# Mutating a minibinder against glucose-specific phosphotransferase enzyme IIA

The target is the glucose-specific phosphotransferase enzyme IIA component from Bacillota.

Target sequence: MMNLFKKNKPIDILSPMSGKIVPLEEVDDKAFSERRLGEGIAIKITDGKVIAPFDGEITSTYKSNHCVVIRSKEGIELLIHVGLETIKLKGEGFTQHVALMQEVKQGDVILEADLELLKEKGKSLMSPIIITNMGRVESIEKVEGNVEKGLSKIMTVTLKKSKY

Starting minibinder: MTEREIERRARRNLRRLYREGKREGLSEDSILALMLIAFVREQRRANGEEVDGYTNRSDSPEGRAERRLYAEEAAAYDRLFANLDALAAR

The predicted pose of the binder on its target:
Amino acid sequence: MMNLFKKNKPIDILSPMSGKIVPLEEVDDKAFSERRLGEGIAIKITDGKVIAPFDGEITSTYKSNHCVVIRSKEGIELLIHVGLETIKLKGEGFTQHVALMQEVKQGDVILEADLELLKEKGKSLMSPIIITNMGRVESIEKVEGNVEKGLSKIMTVTLKKSKY
Amino acid sequence: MTEREIERRARRNLRRLYREGKREGLSEDSILALMLIAFVREQRRANGEEVDGYTNRSDSPEGRAERRLYAEEAAAYDRLFANLDALAAR
Repeated sequence: MMNLFKKNKPIDILSPMSGKIVPLEEVDDKAFSERRLGEGIAIKITDGKVIAPFDGEITSTYKSNHCVVIRSKEGIELLIHVGLETIKLKGEGFTQHVALMQEVKQGDVILEADLELLKEKGKSLMSPIIITNMGRVESIEKVEGNVEKGLSKIMTVTLKKSKY
Repeated sequence: MTEREIERRARRNLRRLYREGKREGLSEDSILALMLIAFVREQRRANGEEVDGYTNRSDSPEGRAERRLYAEEAAAYDRLFANLDALAAR
């Protein structure tokens, strides 16, 4: 039998958004689909509320409020990017509820998107969720199917062993 | 290094990311994401976290000074994000 006590414990990541999981290679954006930004999944979202997937810290924001980077206590960095080409809306349709360096708890609302406005502007609701520090990651198990924010798991991440 | 020199280096780095991304045909969303990741990496360095196989958790004056320089570079990125359109226009 394999001795699993020698590996770091797997970490489940709960979904920050509700919708249907789509494989990253199917995202209609070259940098996401070719994994230039890291590994992950996308969600074709059905609801505009985005929540913290774990306890952590907001490590990056941008004035158009369409994306955030959040870091877990274990050191996983997650880019949550709502829609595609939504930077071009220049903040229209987005409300951000957090600030740079803010500590958050799992389930805290990070931002809200007006999905009707995004559709009206012809924006894709495909929303990438990317681990941006893949150098820390030993393995990822990805989930498929429909997910509900705060309740469904989307990925299980095993981090590389610490050297001490 | 002075604050002005740190900001010039940060600006050059962001311009490089922009030009390389445009040359590769990346979306504006993706180019911004690359810039945000660069910012977060400097925050990790400033906090003594491991980046690209390097870690600085030293409590020596030299270790603290190095982490302070990373913090100043992260702050420079943050200021440049407030005016990113001007960065891209040049």

Every structure and binding outcome here comes from computation, not from experiment.

## Glutamate 24 to glutamine, leucine 32 to alanine

Together, these mutations are predicted to be neutral, so the starting design remains the incumbent, the best design so far. In the binder's first helix, Gln24 keeps a backbone hydrogen bond to target Lys30 and replaces the salt bridge to target Arg36 with a hydrogen bond. In the second helix, Leu32 rests against target Tyr62 and Ile87, whereas the shorter alanine only grazes Ile87. Neither the charge nor the bulk seems essential, although new packing between binder Leu26 and target Arg36 may compensate.

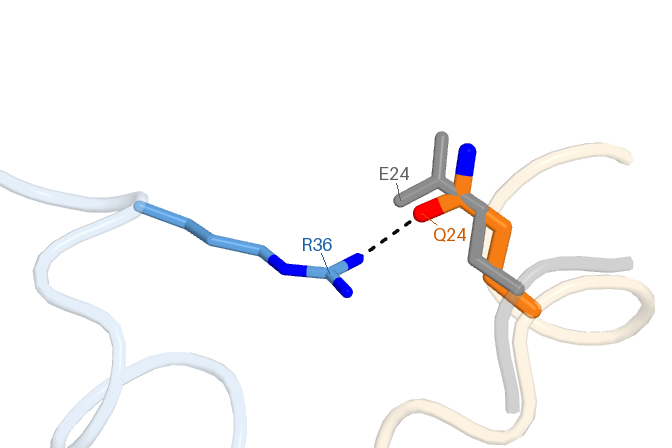
Glutamate 24 to glutamine beside target Arg36, with the old side chain gray, the new one orange and target residues blue. Throughout, dashed lines are the polar contacts of just the one model drawn; the text follows the consensus of the predictions, so the two can differ.

## Aspartate 29 to tyrosine

With tyrosine at 29, predicted affinity falls sharply, and the incumbent stays. Binder Asp29, early in the second helix, hydrogen bonds to target His81 and to the backbone of target Glu85, Thr86 and Ile87. A compact carboxylate is well suited to accepting bonds from neighboring backbone amides. A large, uncharged ring probably cannot reproduce that arrangement, and the model finds no reliable placement for the variant.

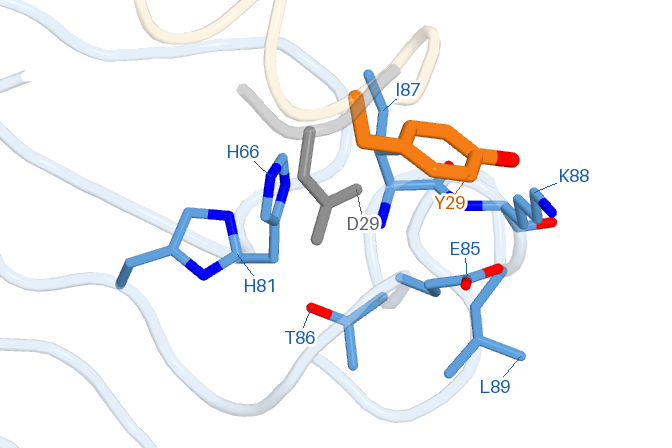
Aspartate 29 to tyrosine, overlaid on the incumbent's pose near target His81, Glu85, Thr86 and Ile87.

## Arginine 44 to histidine, phenylalanine 81 to glutamate

This variant underperforms badly in silico and is discarded. In the incumbent, Arg44 forms a salt bridge with target Glu77, while Phe81 in the third helix lies against target Tyr62. Histidine is shorter than arginine and mostly uncharged, and glutamate puts a charge where an aromatic ring was. Either could be costly, but the variant's pose is too uncertain to show its contacts.

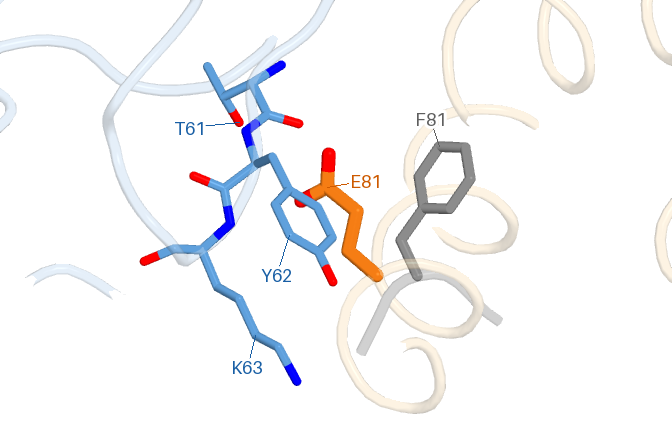
Phenylalanine 81 to glutamate, overlaid on the incumbent's pose near target Thr61, Tyr62 and Lys63.

## Phenylalanine 39 to arginine

Predicted affinity rises with arginine at 39, and this variant becomes the incumbent. Phe39, in the binder's second helix, leans on target Ser60 and Leu100. Arg39 instead donates a hydrogen bond to the backbone of target Thr59. Because the mutation is made alone, the gain belongs to it. A plausible reading is that this patch suits a long, flexible donor that can reach a backbone carbonyl better than it suits a nonpolar ring.

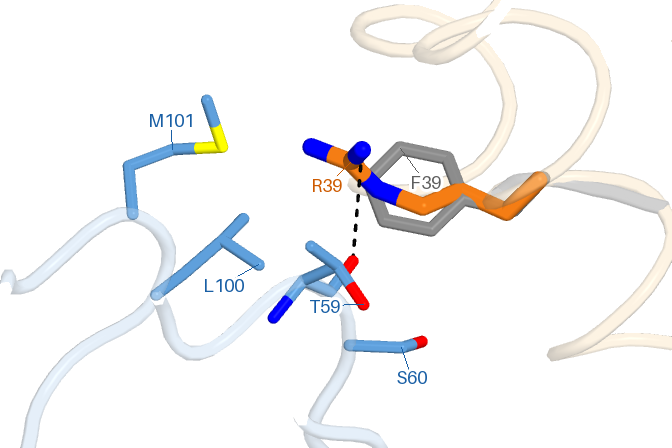
Phenylalanine 39 to arginine among target Thr59, Ser60, Leu100 and Met101.

## Glutamate 28 to leucine

Leucine at 28 leaves predicted affinity about level and is not kept. At the start of the binder's second helix, glutamate and leucine alike only brush target Ile87 and Lys88. A hydrophobic side chain generally pays off by becoming buried, and this one appears too peripheral for that.

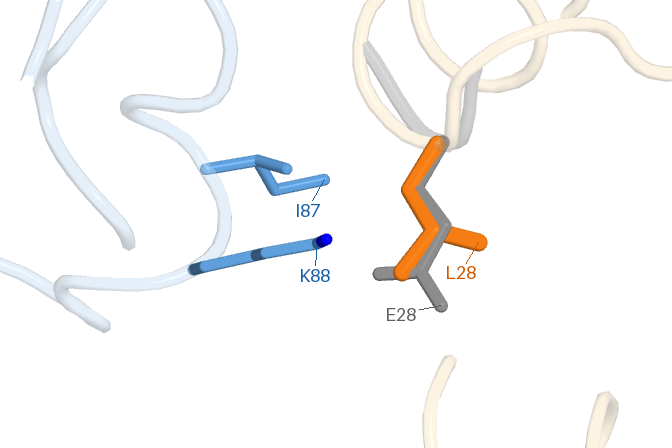
Glutamate 28 to leucine near target Ile87 and Lys88.

## Aspartate 29 to valine, arginine 44 to lysine

By the model, this variant is far less likely to bind, and the incumbent holds. No dependable pose emerges. Valine's side chain cannot make the hydrogen bonds that binder Asp29 offers target His81 and the nearby backbone. Lysine retains a positive charge for target Glu77, though with different reach and geometry. The earlier tyrosine result casts suspicion on position 29, but the two mutations are not separated here.

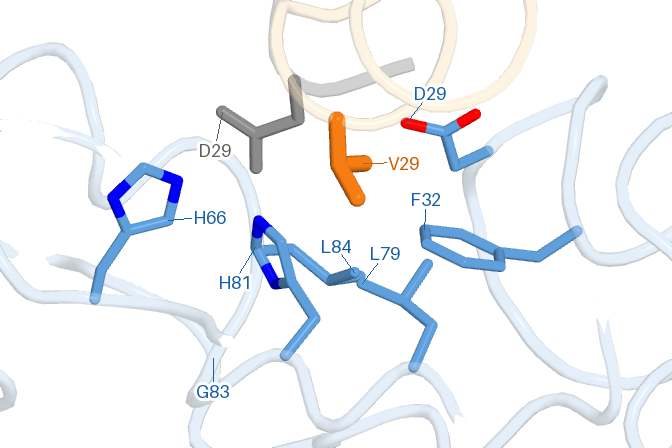
Aspartate 29 to valine near target Phe32, His66, Leu79 and His81.

## Isoleucine 37 to leucine, glutamate 49 to valine

The modelled interface deteriorates with this pair, so neither is retained. Binder Ile37, in the second helix, touches target Leu37 and Thr132, and the differently branched leucine keeps only Thr132. In the loop after that helix, Glu49 pairs with target Arg71, whereas valine finds no lasting partner. The lost packing, the lost salt bridge or both could account for the decline.

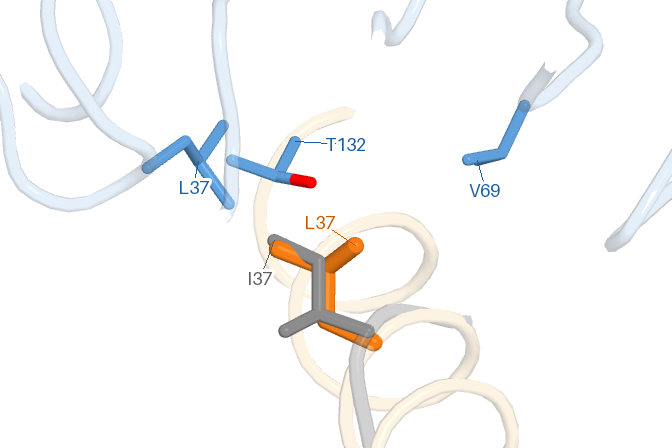
Isoleucine 37 to leucine beside target Leu37, Val69 and Thr132.

## Glutamate 24 to tyrosine, arginine 39 to tryptophan

The two aromatic replacements are predicted to be strongly deleterious and are dropped. Binder Tyr24 gives up the salt bridge to target Arg36, although it lies against target Lys30, Glu34 and Arg36 and hydrogen bonds to Glu34. Binder Trp39 loses the bond to the backbone of target Thr59 and returns to phenylalanine's partners, Ser60 and Leu100. Binder Arg44 also comes near the like charges of target Arg71 and Arg136. Added packing apparently fails to offset these polar changes, though neither mutation can be blamed alone.

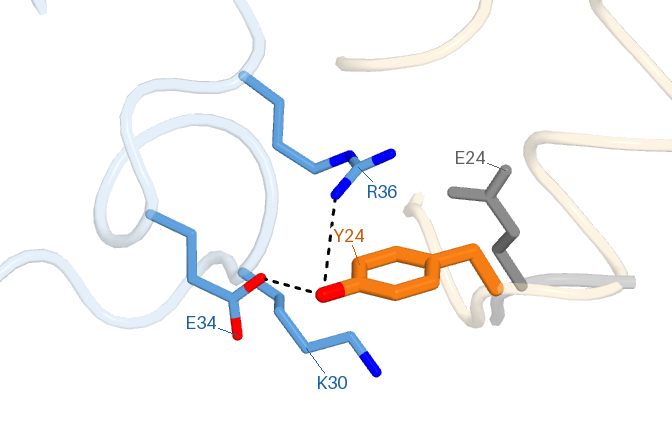
Glutamate 24 to tyrosine with target Lys30, Glu34 and Arg36.

## Glutamine 43 to isoleucine, asparagine 47 to aspartate

In silico, this variant roughly ties the incumbent, which stays. Neither original residue, late in the binder's second helix, holds a persistent contact in the incumbent. Ile43 merely skims target Arg71, while Asp47 forms a salt bridge with it, and binder Glu49 gains one with target Arg136. These additions bring no evident benefit, perhaps because exposed charges are already well satisfied by water.

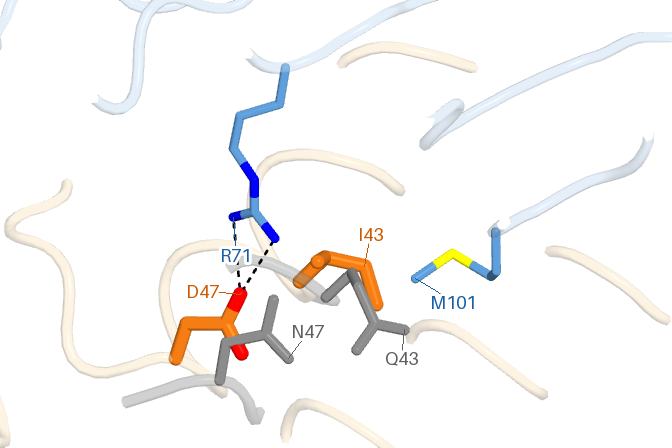
Glutamine 43 to isoleucine and asparagine 47 to aspartate near target Arg71 and Met101.

## Alanine 33 to tyrosine

Predicted affinity falls steeply with tyrosine at 33, so alanine stays. From the binder's second helix, the methyl group of Ala33 sits against target Leu37. The tyrosine variant cannot be placed with confidence. Crowding is the likely cause: where a helix runs close to its partner, a small residue may be all that fits.

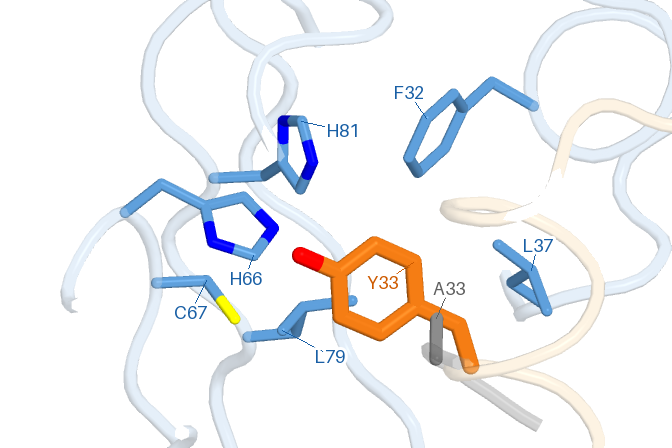
Alanine 33 to tyrosine amid target Phe32, Leu37, His66, Leu79 and His81.

## Leucine 32 to valine, valine 40 to threonine

The modelled interface improves, and both mutations join Arg39 in a new incumbent. Binder Val32 preserves leucine's contacts with target Tyr62 and Ile87. Binder Thr40, similar in shape to valine, still nestles against target Thr59 and Val69, and adds a hydrogen bond to target Glu77. Along the same helix, Glu28 now meets target Ile87 and Leu36 meets target Tyr62. The new hydroxyl is an attractive explanation, but the smaller residue at 32 may also let the helix settle closer, and no variant separates the two.

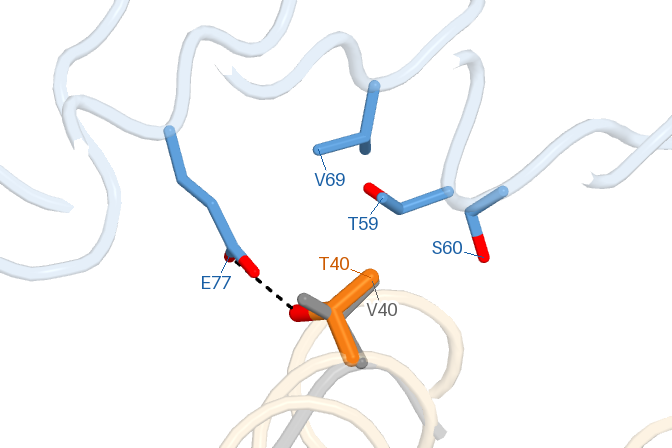
Valine 40 to threonine with target Thr59, Ser60, Val69 and Glu77.

## Glutamate 73 to leucine

Leucine at 73 is predicted to be neutral and is not adopted. This position in the binder's third helix makes no sustained contact with the target as either residue, which is consistent with the lack of effect.

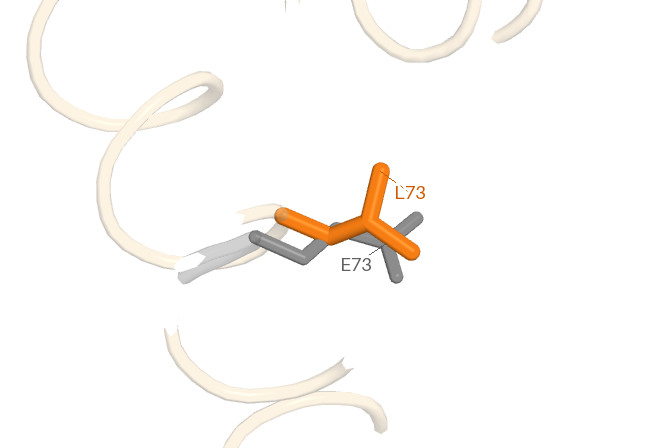
Glutamate 73 to leucine, with no target residue near enough to draw.

## Serine 30 to threonine

Predicted affinity hardly moves with threonine at 30, and serine remains. Ser30, in the binder's second helix, hydrogen bonds to the target's Asp29. Threonine, with its extra methyl group, instead fits against target Ala31, Phe32 and Leu37. The exchange of a polar contact for nonpolar ones seems to come out roughly even.

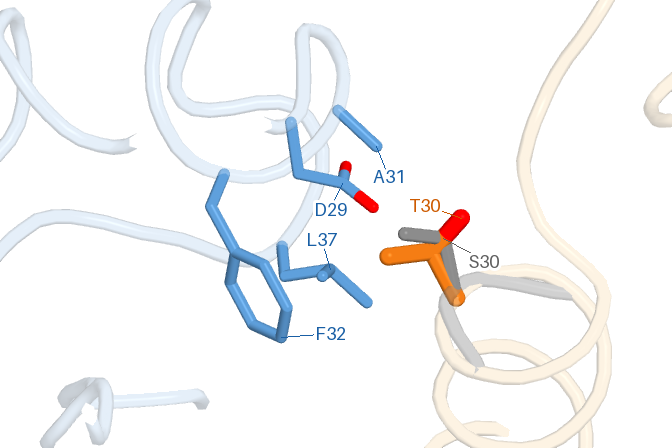
Serine 30 to threonine near target Asp29, Ala31, Phe32 and Leu37.

## Alanine 10 to leucine, arginine 44 to glutamine

This pair underperforms the incumbent in silico and is set aside. Position 10, in the binder's first helix, has no stable target partner before or after. Binder Arg44 lies along target Glu77 and Asn133 and forms a salt bridge with Glu77. Glutamine still hydrogen bonds to Glu77 but has no charge. Binder Thr40 also loses its bond to Glu77 and gains one to target Thr59. Weaker engagement of Glu77 is the likelier cause, though an indirect effect of binder Leu10 is not excluded.

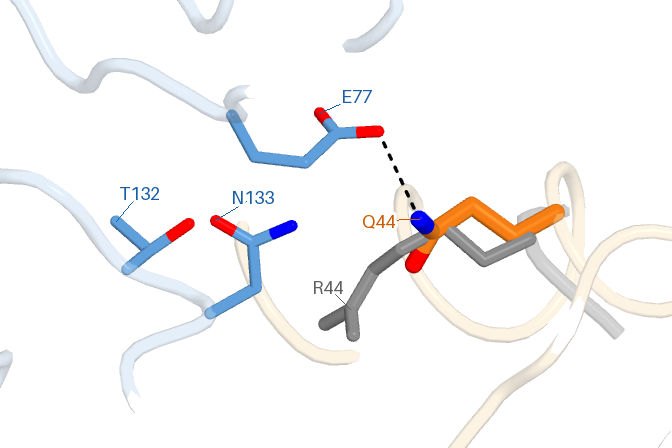
Arginine 44 to glutamine beside target Glu77, Thr132 and Asn133.

## Leucine 26 to glutamate

With glutamate at 26, the design is about as likely to bind, by the model, and the incumbent is unchanged. Leu26, in the loop before the binder's second helix, touches target Lys30 and Ala31. Glutamate keeps Ala31 and forms a salt bridge with target Arg36, but binder Glu24 loses its own, so the arginine effectively swaps partners. Binder Asp29 also loses hydrogen bonds to target His81 and Thr86, suggesting that its network can loosen somewhat without a net penalty.

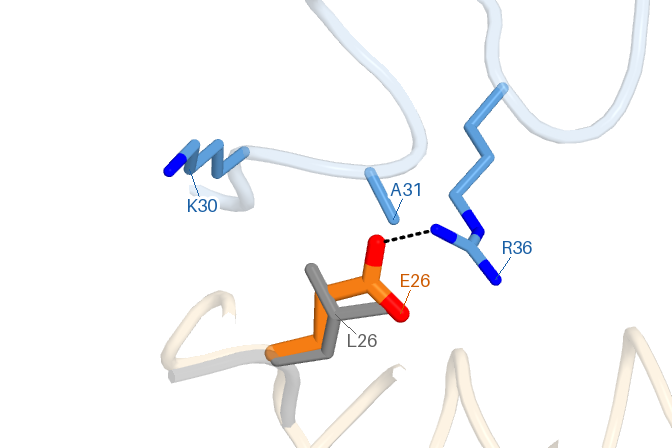
Leucine 26 to glutamate with target Lys30, Ala31 and Arg36.

## Leucine 34 to lysine, leucine 36 to arginine

Predicted affinity falls with these second-helix mutations, and both leucines stay. Binder Lys34 maintains contact with target Leu37. Binder Arg36 still touches target Tyr62 and adds a hydrogen bond to the backbone of target Thr61. Farther along, however, binder Arg39, Thr40 and Gln43 lose their packing against target Leu100, Val69 and Met101, respectively. The longer, charged side chains may shift the helix, costing more than the new polar contacts return.

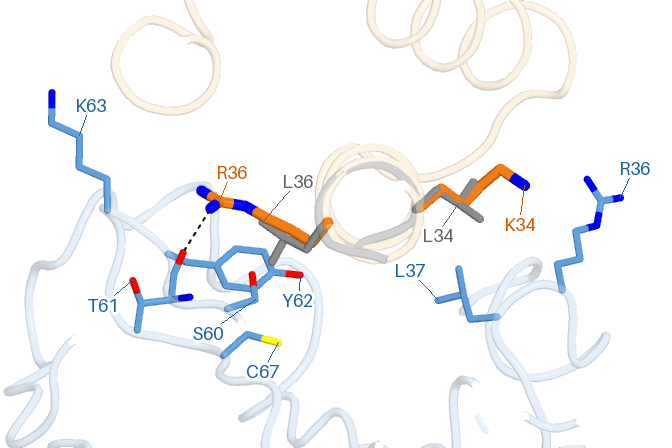
Leucine 34 to lysine and leucine 36 to arginine near target Leu37, Thr61 and Tyr62.

## Glutamate 3 to arginine, glutamate 42 to alanine

The modelled interface is essentially unchanged, and neither mutation is carried forward. Binder positions 3 and 42, in the first and second helices, have no regular target partner in either design. Making the binder more positive at these sites appears to matter little.

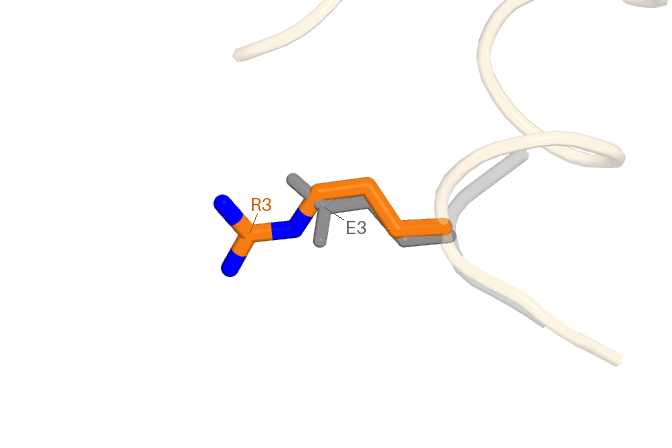
Glutamate 3 to arginine, with no target residue close enough to show.

## The final design and what the predictions favor

The best design carries leucine 32 to valine, phenylalanine 39 to arginine and valine 40 to threonine. It far outperforms the starting design in silico, and its interface is predicted with confidence.

Final sequence: MTEREIERRARRNLRRLYREGKREGLSEDSIVALMLIARTREQRRANGEEVDGYTNRSDSPEGRAERRLYAEEAAAYDRLFANLDALAAR

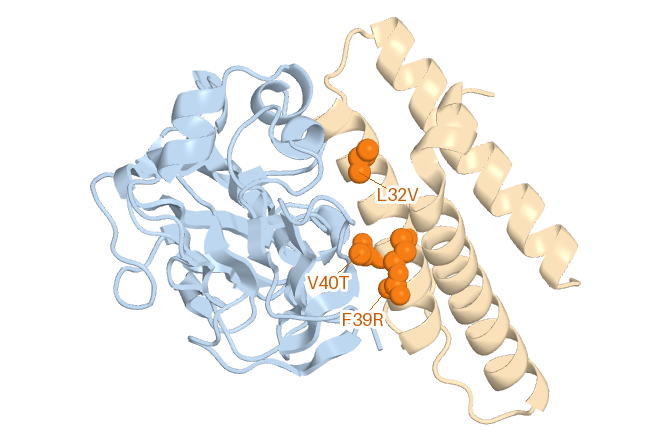
The whole final complex, with the target pale blue, the binder pale orange and the side chains that differ from the start as orange spheres.

The predictions favor a binder whose second helix carries the interface, with a polar anchor toward each end. One is Asp29, a short carboxylate facing target His81 and the backbone around target Glu85. The other is Arg44, a positive partner for target Glu77, although it is only ever mutated alongside another position.

Between the anchors, the model prefers a small residue at 33 and accommodates aliphatic side chains at 32, 34, 36 and 37, against target Leu37, Tyr62, Ile87 and Thr132. It favors arginine at 39, reaching the backbone of target Thr59, and threonine at 40 in combination with valine at 32. Glu49, opposite target Arg71, is worth retaining, with the caveat that its loss is tested only together with a change at 37. Binder positions 26, 28 and 30 tolerate the alternatives tried.

The predictions argue against replacing binder Asp29, putting a bulky ring at 33, removing the charge at 44, combining aromatics at 24 and 39, or introducing positive charges at both 34 and 36. Extra peripheral salt bridges bring no clear predicted gain, while both favored variants add a hydrogen bond from the middle of the second helix and keep the anchors in place.